Antibody Fv design against a YcgL domain-containing protein from Burkholderiales

Target: MRLDIYRRAESDGKFSYLAVPEARNIPEEATNTDWEVEARAFEIDDNADQLPDYEIDNLTGQLAEKGYAMTALH

Starting heavy (HC) and light (LC) variable domains, each numbered sequentially: VH: EVQLQQSGADLVKPGASVKLSCTASGFTSPLYLIHWVKQRPEQGLEWIGRIFPGKGLIKYDPKFQGKATITTDTSSNTAYLQLSSLTSEDTAVYYCASEYISYFNLFQYWGQGTSVTVSS VL: DIQMTQSPASLSASVGETVTITCRASGNGDNELAWYQQKQGKSPQLLVYSADKLYDGVPSRFSGSGSGTQYSLKINSLQPEDFGSYYCQHDYGFLWTFGGGTKLEIK

The predicted pose of the binder on its target:
Amino acid sequence: MRLDIYRRAESDGKFSYLAVPEARNIPEEATNTDWEVEARAFEIDDNADQLPDYEIDNLTGQLAEKGYAMTALH
Amino acid sequence: EVQLQQSGADLVKPGASVKLSCTASGFTSPLYLIHWVKQRPEQGLEWIGRIFPGKGLIKYDPKFQGKATITTDTSSNTAYLQLSSLTSEDTAVYYCASEYISYFNLFQYWGQGTSVTVSS
Amino acid sequence: DIQMTQSPASLSASVGETVTITCRASGNGDNELAWYQQKQGKSPQLLVYSADKLYDGVPSRFSGSGSGTQYSLKINSLQPEDFGSYYCQHDYGFLWTFGGGTKLEIK
Repeated sequence: MRLDIYRRAESDGKFSYLAVPEARNIPEEATNTDWEVEARAFEIDDNADQLPDYEIDNLTGQLAEKGYAMTALH
Repeated sequence: EVQLQQSGADLVKPGASVKLSCTASGFTSPLYLIHWVKQRPEQGLEWIGRIFPGKGLIKYDPKFQGKATITTDTSSNTAYLQLSSLTSEDTAVYYCASEYISYFNLFQYWGQGTSVTVSS
Repeated sequence: DIQMTQSPASLSASVGETVTITCRASGNGDNELAWYQQKQGKSPQLLVYSADKLYDGVPSRFSGSGSGTQYSLKINSLQPEDFGSYYCQHDYGFLWTFGGGTKLEIK
């Protein structure tokens, strides 16, 4: 599958990441204006269920429930 | 080729329940959703809900909560729609439809429909 | 909750005419709007996805357009096989909503 990855700085000096299906807009319930592009068309195996470099767990479950996935730290 | 095969027509009495099936084949990825859609005679399409069979994750339109129950049997690649406490308003054709979650969110494949008639 | 207002509810046209069907969303979306055709007695079939992208095998006389809250399906040079019902669909917040439908009949 191919995902666009966005990054947002958090108040504790860490980053949060947002993964959405390629070329899809950031959904309204996750929207704000401070997401920056980290990667586009990021290729991942369909059997993968996490993006460790972005601290995203339960990737396919999050995509199925809400159409995007976010860093587990939040 | 992706195919969605639905169970046959049902004639049922008010107050009863019915369980409809949709068997999927030909998917090249496990990352697909199965949706259920209602169409009353000479009416439009209504989305009921969907399931992600890979993790058993379900979402309903609020107006179908308590009426519809969606389940799956992953060993047979079959999704089910159970309708409870049937009334004449449940008389409709019920479609299953599917899409891949890793590509675009759109209903590419449709079953043939199952007619449910609720009559006294 | 996003509601889809589709218009007109019914439309009569002759073979060879050009028609336009519209959908209005109650709030801004992500342009993940689809159009479906349903011929009488058959399952719906996908025509357009992402507002303006033609699904594989759909004739080029079909075209979608729009963004935000306003979307249109245009059918150029109607053919006898184009008569039937048409539905828009939006998936805002992973809650799928269909428009009320447009019945396209031969004049």

All structures and binding effects here are model predictions, and experiments might show something different.

1. The bottom line on L to I at HC position 57, with D to S at LC position 52, was improved predicted binding. In CDR-H2, L57 had rested on the target's helical G61 and E65; isoleucine also reached A64, suggesting that its branching suited this shallow surface. LC 52 made no lasting contact either way, and LC D30 lost its backbone hydrogen bond to target N25. This candidate became the parent, the design on which further replacements were made.

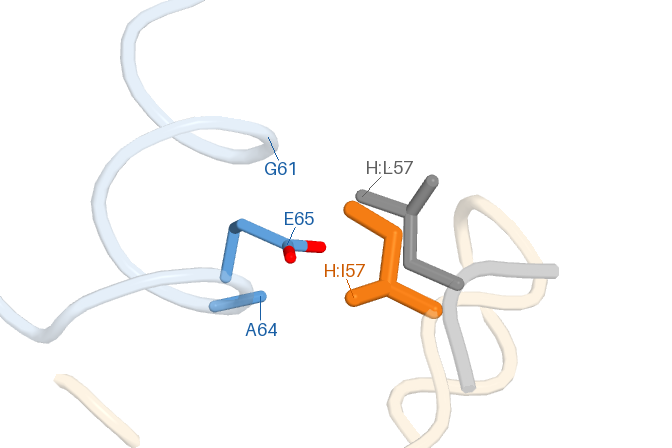
L to I at HC 57 beside target G61, A64 and E65, with the old side chain gray, the new one orange and target residues blue. In every panel, a dashed line is a polar contact in that particular model; the discussion ignores those that don't recur across predictions.

2. With K to T at HC 55, I to K at HC 57 and D to Q at LC 91, modelled binding went down sharply. No reliable pose emerged. The parent had salt bridges from HC K55 to target D49 and from LC D91 to target R24, which neutral side chains could not reproduce, and the helix packing of HC I57 was also at stake. The parent stayed.

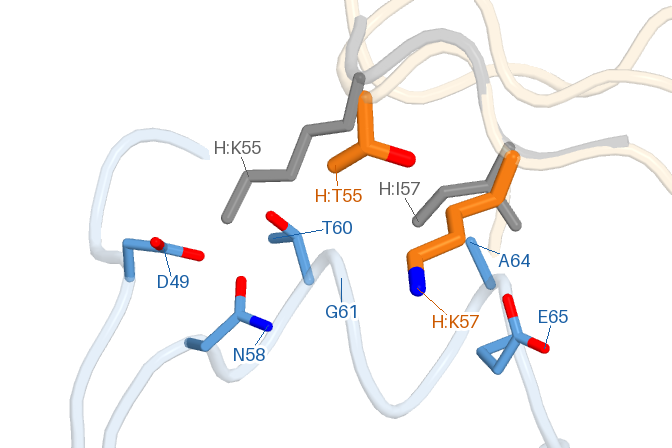
HC 55 (K to T) and 57 (I to K), overlaid on the parent's pose near target D49, N58, G61 and E65.

3. The binder was modified through I to S at HC 101 and G to E at LC 29, and its predicted affinity fell steeply. This candidate could not be placed with confidence and was dropped. In the parent, I101 of CDR-H3 lay against target L63, and LC G29 only grazed target N25. A small, polar serine probably covered that leucine poorly, though the glutamate may have contributed.

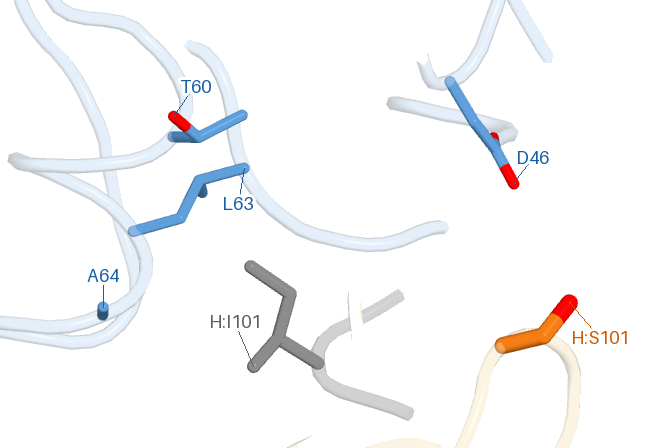
I to S at HC 101, overlaid on the parent's pose near target T60, L63 and A64.

4. For P to A at HC 30, L to V at HC 31 and I to T at HC 57, the result was poorer predicted binding. HC 30 remained peripheral. The shorter HC V31 kept target D46 and T60 but lost M1, while HC T57 let go of the helix. New packing of HC I101 on target T60 and HC F104 on target G67 apparently did not compensate, and the parent was retained.

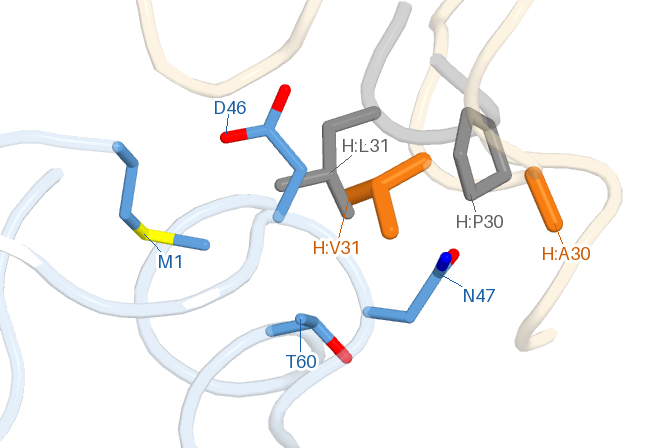
HC 30 (P to A) and 31 (L to V), with target M1, D46, N47 and T60.

5. On replacing L with F at HC 33, F with G at HC 104 and F with L at LC 94, computed binding went up. HC F33 reached target A64, which leucine had not, and HC I101 added target T60. Elsewhere contact shrank: HC 104 gave up packing against target E22 through R24, and LC 94 retreated from the A64–G67 stretch to K66. Closer packing on the helix may have outweighed those losses. All three replacements passed into the new parent.

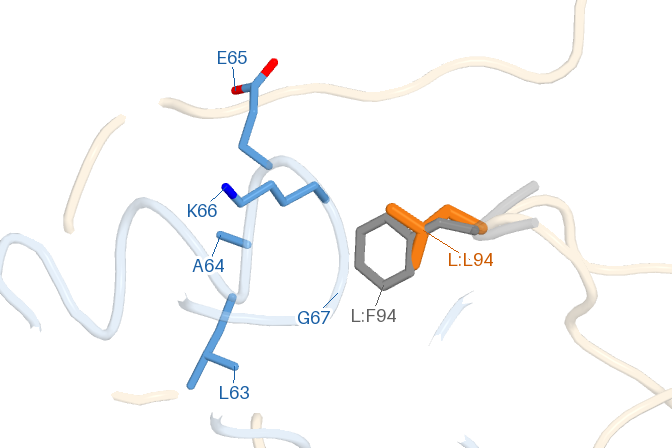
F to L at LC 94, with target L63 through G67.

6. Four HC replacements, S to A at 29, S to K at 102, G to D at 104 and N to D at 105, lowered predicted affinity greatly. HC D105 formed a salt bridge with target R24, which LC D30 now also packed against, while HC D104 found no partner. However, HC A29 lacked the hydroxyl that had bonded to target D46, HC 102 lost target M1 and the R2 backbone, and HC L31 left M1 too. These losses seemingly dominated, and the parent stood.

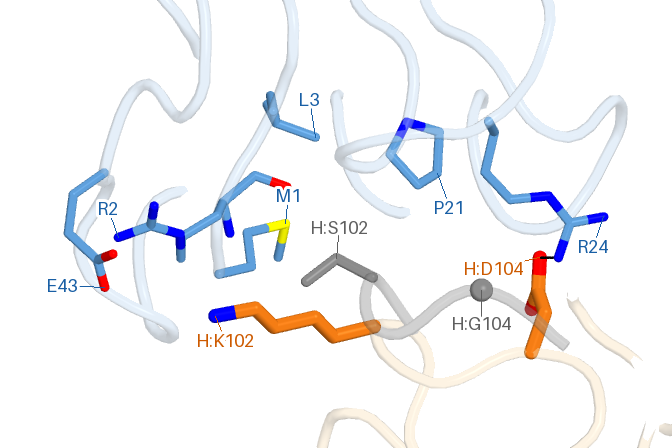
HC 102 (S to K) and 104 (G to D), with target residues including M1, R2, P21 and R24.

7. The net effect of G to K at HC 54, I to L at HC 101, G to I at LC 29 and D to K at LC 30 was stronger predicted binding. HC L101 still covered target T60 and L63, HC K54 just brushed target D46 and N47, and LC I29 had no stable contact. The clearest change was in CDR-L1. LC 30 surrendered its salt bridge to target R24 but bonded through its backbone to N25, while LC E32 took up R24 and hydrogen-bonded to N25. That reorganization plausibly helped, and the whole set was carried forward as the parent.

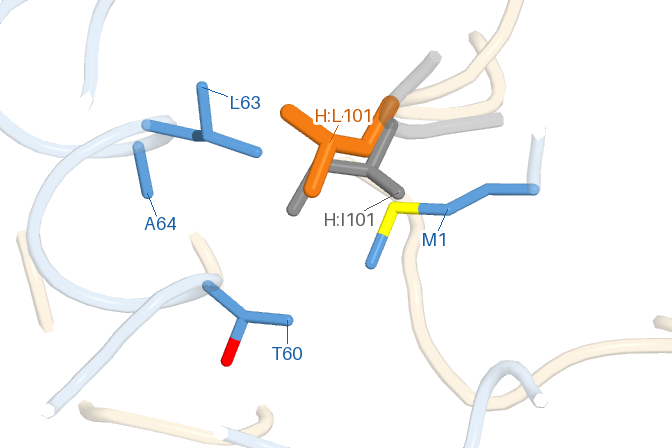
I to L at HC 101, with target M1, T60, L63 and A64.

8. With G to D at HC 56 and Y to D at HC 103, modelled binding stayed about where it was. Neither original residue had engaged the target consistently, and of the aspartates only D103 came close, skimming target R24 without a salt bridge. Added charge at the margin seemed to matter little, and the parent was kept.

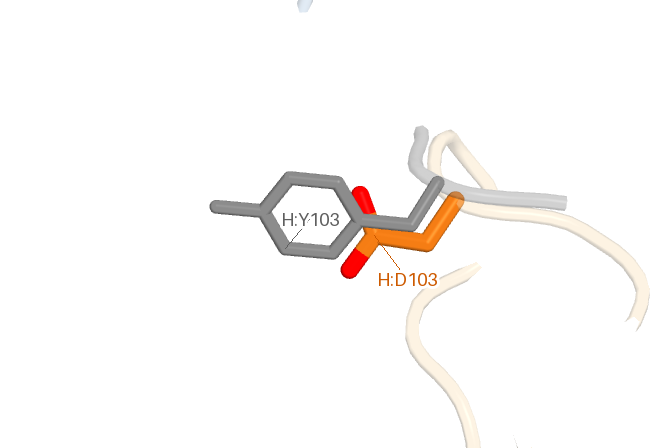
Y to D at HC 103, with no target residue near enough to draw.

9. The binder received F to L at HC 52, S to T at HC 102, K to F at LC 30 and K to N at LC 53, and its computed affinity fell heavily. HC T102 packed better on target M1 and P21, but HC L52 scarcely reached T60 and A64, where the broad ring had sat. LC F30 held target N25 by its backbone alone, and LC 53 lost a faint touch on target A23. HC K55 also slipped off target G61, and LC E32 loosened on N25. Both patches appeared weakened, so the parent remained.

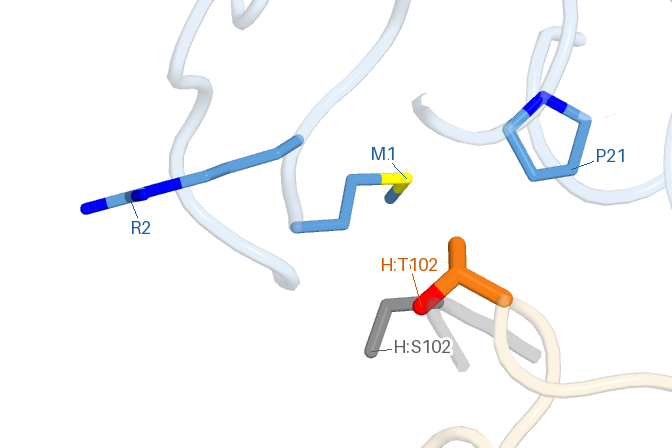
S to T at HC 102, with target M1, R2 and P21.

10. The outcome of L to F at HC 31, F to Y at HC 33 and K to G at LC 53 was weaker predicted binding. HC Y33 preserved the packing on target A64, and LC 53 had little to lose. HC F31 traded target M1 for N47, and HC S29 lost its bond to D46, perhaps displaced by the larger ring. Although HC K59 gained a bond to the target's E65 backbone, packing on G61 and N25 thinned. Nothing was adopted.

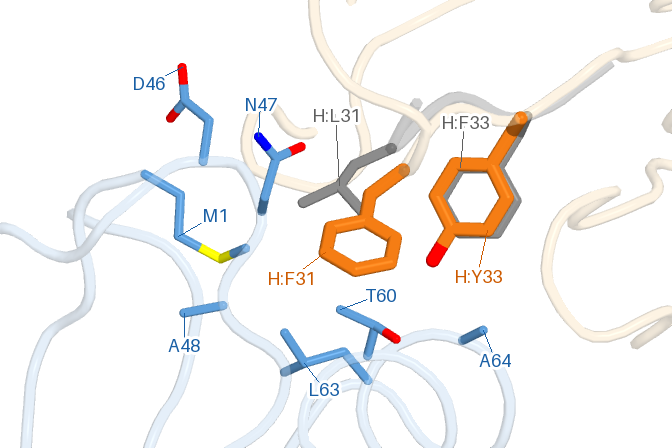
HC 31 (L to F) and 33 (F to Y), with target residues including M1, D46, N47, T60 and A64.

11. When D became Y at LC 91 and W became L at LC 96, modelled binding went down. The tyrosine lay against target A23 and R24 and bonded to the A23 backbone, while LC G93 gained a backbone bond to R24. However, the salt bridge from position 91 disappeared, as did LC K30's packing on target N25. Charge pairing may have been worth more, though W96, without contacting the target, could have supported the loops. The parent was unchanged.

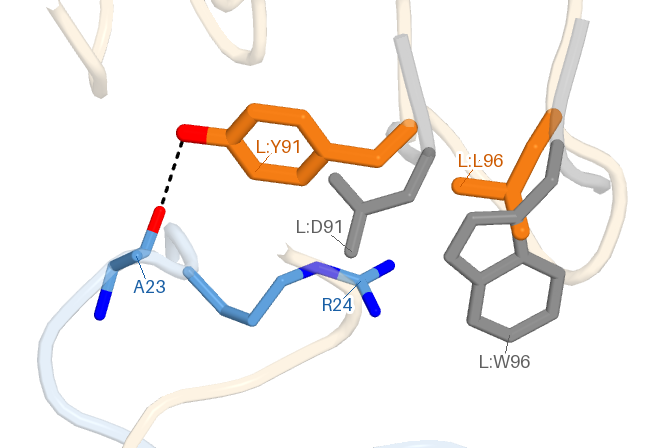
LC 91 (D to Y) and 96 (W to L), with target A23 and R24.

12. Through S to I at HC 29, R to W at HC 50 and L to I at LC 94, predicted affinity dropped substantially. HC 29 lost its hydrogen bond to target D46, and HC W50 did not reproduce the arginine's bond to the A64 backbone. LC 94 withdrew from target K66 and G67, merely brushing E65, while HC I57 and LC E32 also shed contacts. Hydrophobic bulk seemed a poor substitute for well-placed donors, and the candidate was set aside.

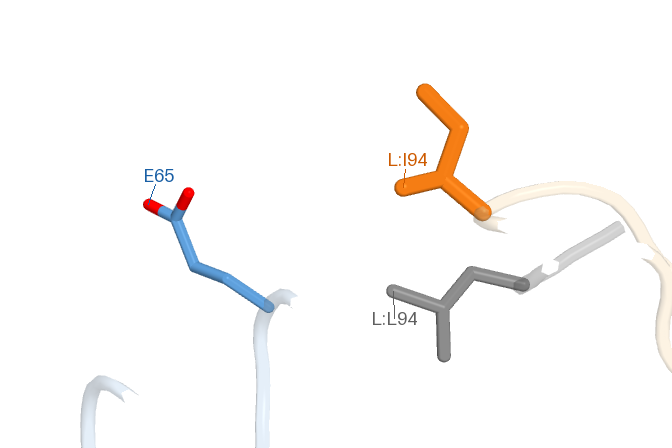
L to I at LC 94 near target E65, with the parent overlaid on the new pose.

13. The bottom line on K to D at HC 55, I to L at HC 57, L to I at HC 101 and K to D at LC 30 was much poorer predicted binding. HC D55 lost target D49 and N58, and an acid there would likely repel D49. The other three replacements restored earlier residues: HC L57 kept only target G61, HC I101 only L63, and LC D30 still held N25. LC E32 packed less, though HC K54 gained a bond to target T60. Charge reversal at HC 55 was the likeliest cause, and the parent stayed.

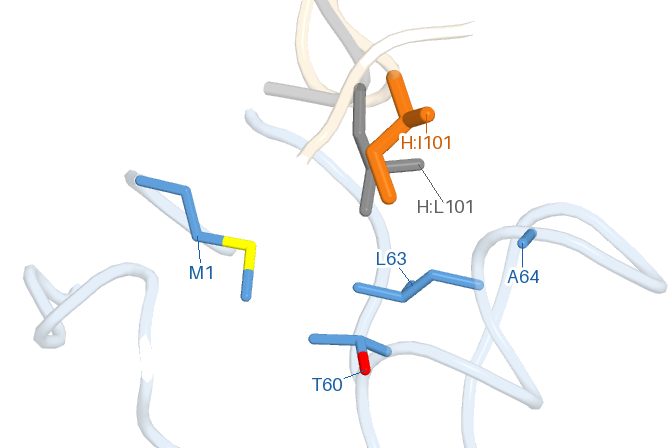
L to I at HC 101, with target M1, T60, L63 and A64.

14. With F to Y at HC 33 and F to L at HC 52, computed binding went down markedly. No dependable pose was found, and the parent was kept. Both phenylalanines had met target A64, with F52 also covering T60. Each replacement had already appeared in a weaker candidate, where Y33 kept its contact and L52 largely did not, making the lost ring at HC 52 the stronger suspect.

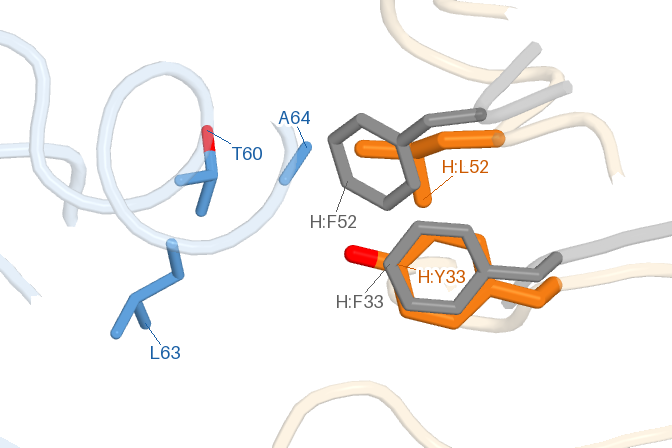
HC 33 (F to Y) and 52 (F to L), with target T60, L63 and A64.

15. The binder was altered through S to G at HC 29, F to A at HC 33, I to V at HC 57 and D to E at LC 91, and its predicted affinity fell sharply. Its position on the target was too uncertain to read contacts. The replacements removed the hydroxyl facing target D46, trimmed side chains on the helix and lengthened the acid paired with target R24. Any could have mattered, and none was retained.

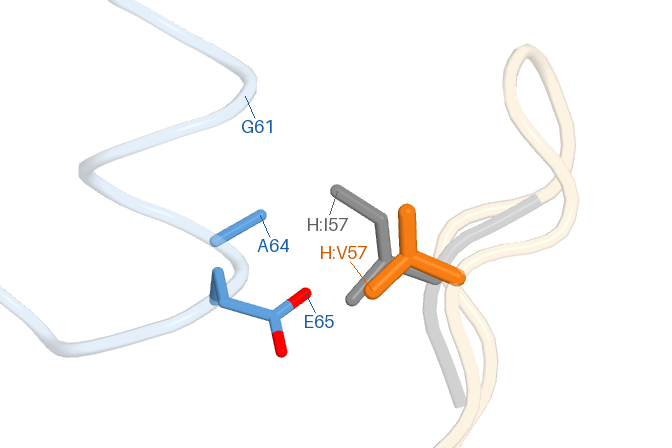
I to V at HC 57, overlaid on the parent's pose with target G61, A64 and E65.

The best design was candidate 7, predicted to bind far better than the start, with moderate confidence in its interface: VH: EVQLQQSGADLVKPGASVKLSCTASGFTSPLYFIHWVKQRPEQGLEWIGRIFPKKGIIKYDPKFQGKATITTDTSSNTAYLQLSSLTSEDTAVYYCASEYLSYGNLFQYWGQGTSVTVSS VL: DIQMTQSPASLSASVGETVTITCRASGNIKNELAWYQQKQGKSPQLLVYSASKLYDGVPSRFSGSGSGTQYSLKINSLQPEDFGSYYCQHDYGLLWTFGGGTKLEIK

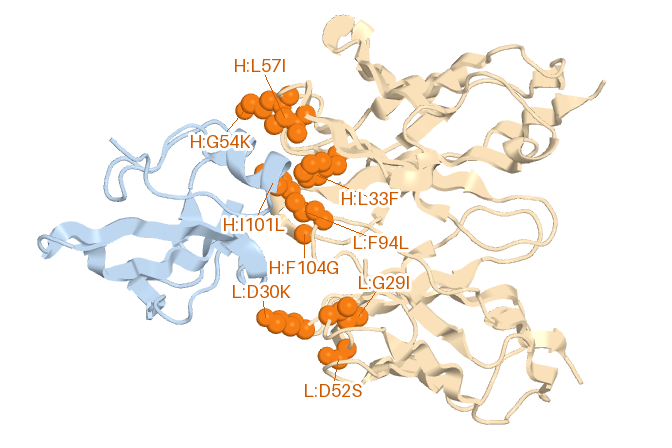
The final complex, with the target pale blue, the binder pale orange and side chains differing from the start as orange spheres.

Because replacements always came in groups, individual preferences remain inferences. The predictions favored covering the target's T60–G67 stretch with well-fitted hydrophobic side chains: phenylalanine at HC 33 and 52, isoleucine at HC 57, and leucine at HC 101 and LC 94, with HC L31 spanning target M1, D46 and T60.

Around that patch they favored matched polar partners: the HC S29 hydroxyl for target D46, the positive HC K55 for D49 and N58, and HC R50 for the A64 backbone. On the target's loop they favored the acids LC D91 and E32 at R24, with LC E32 and the backbone of LC K30 holding N25, and LC Y92 bonding to nearby E28.

The predictions argued against shrinking or adding polarity to the side chains on the helix, removing or reversing the charges facing target D49 and R24, and giving up existing hydrogen bonds for extra bulk or a new salt bridge elsewhere.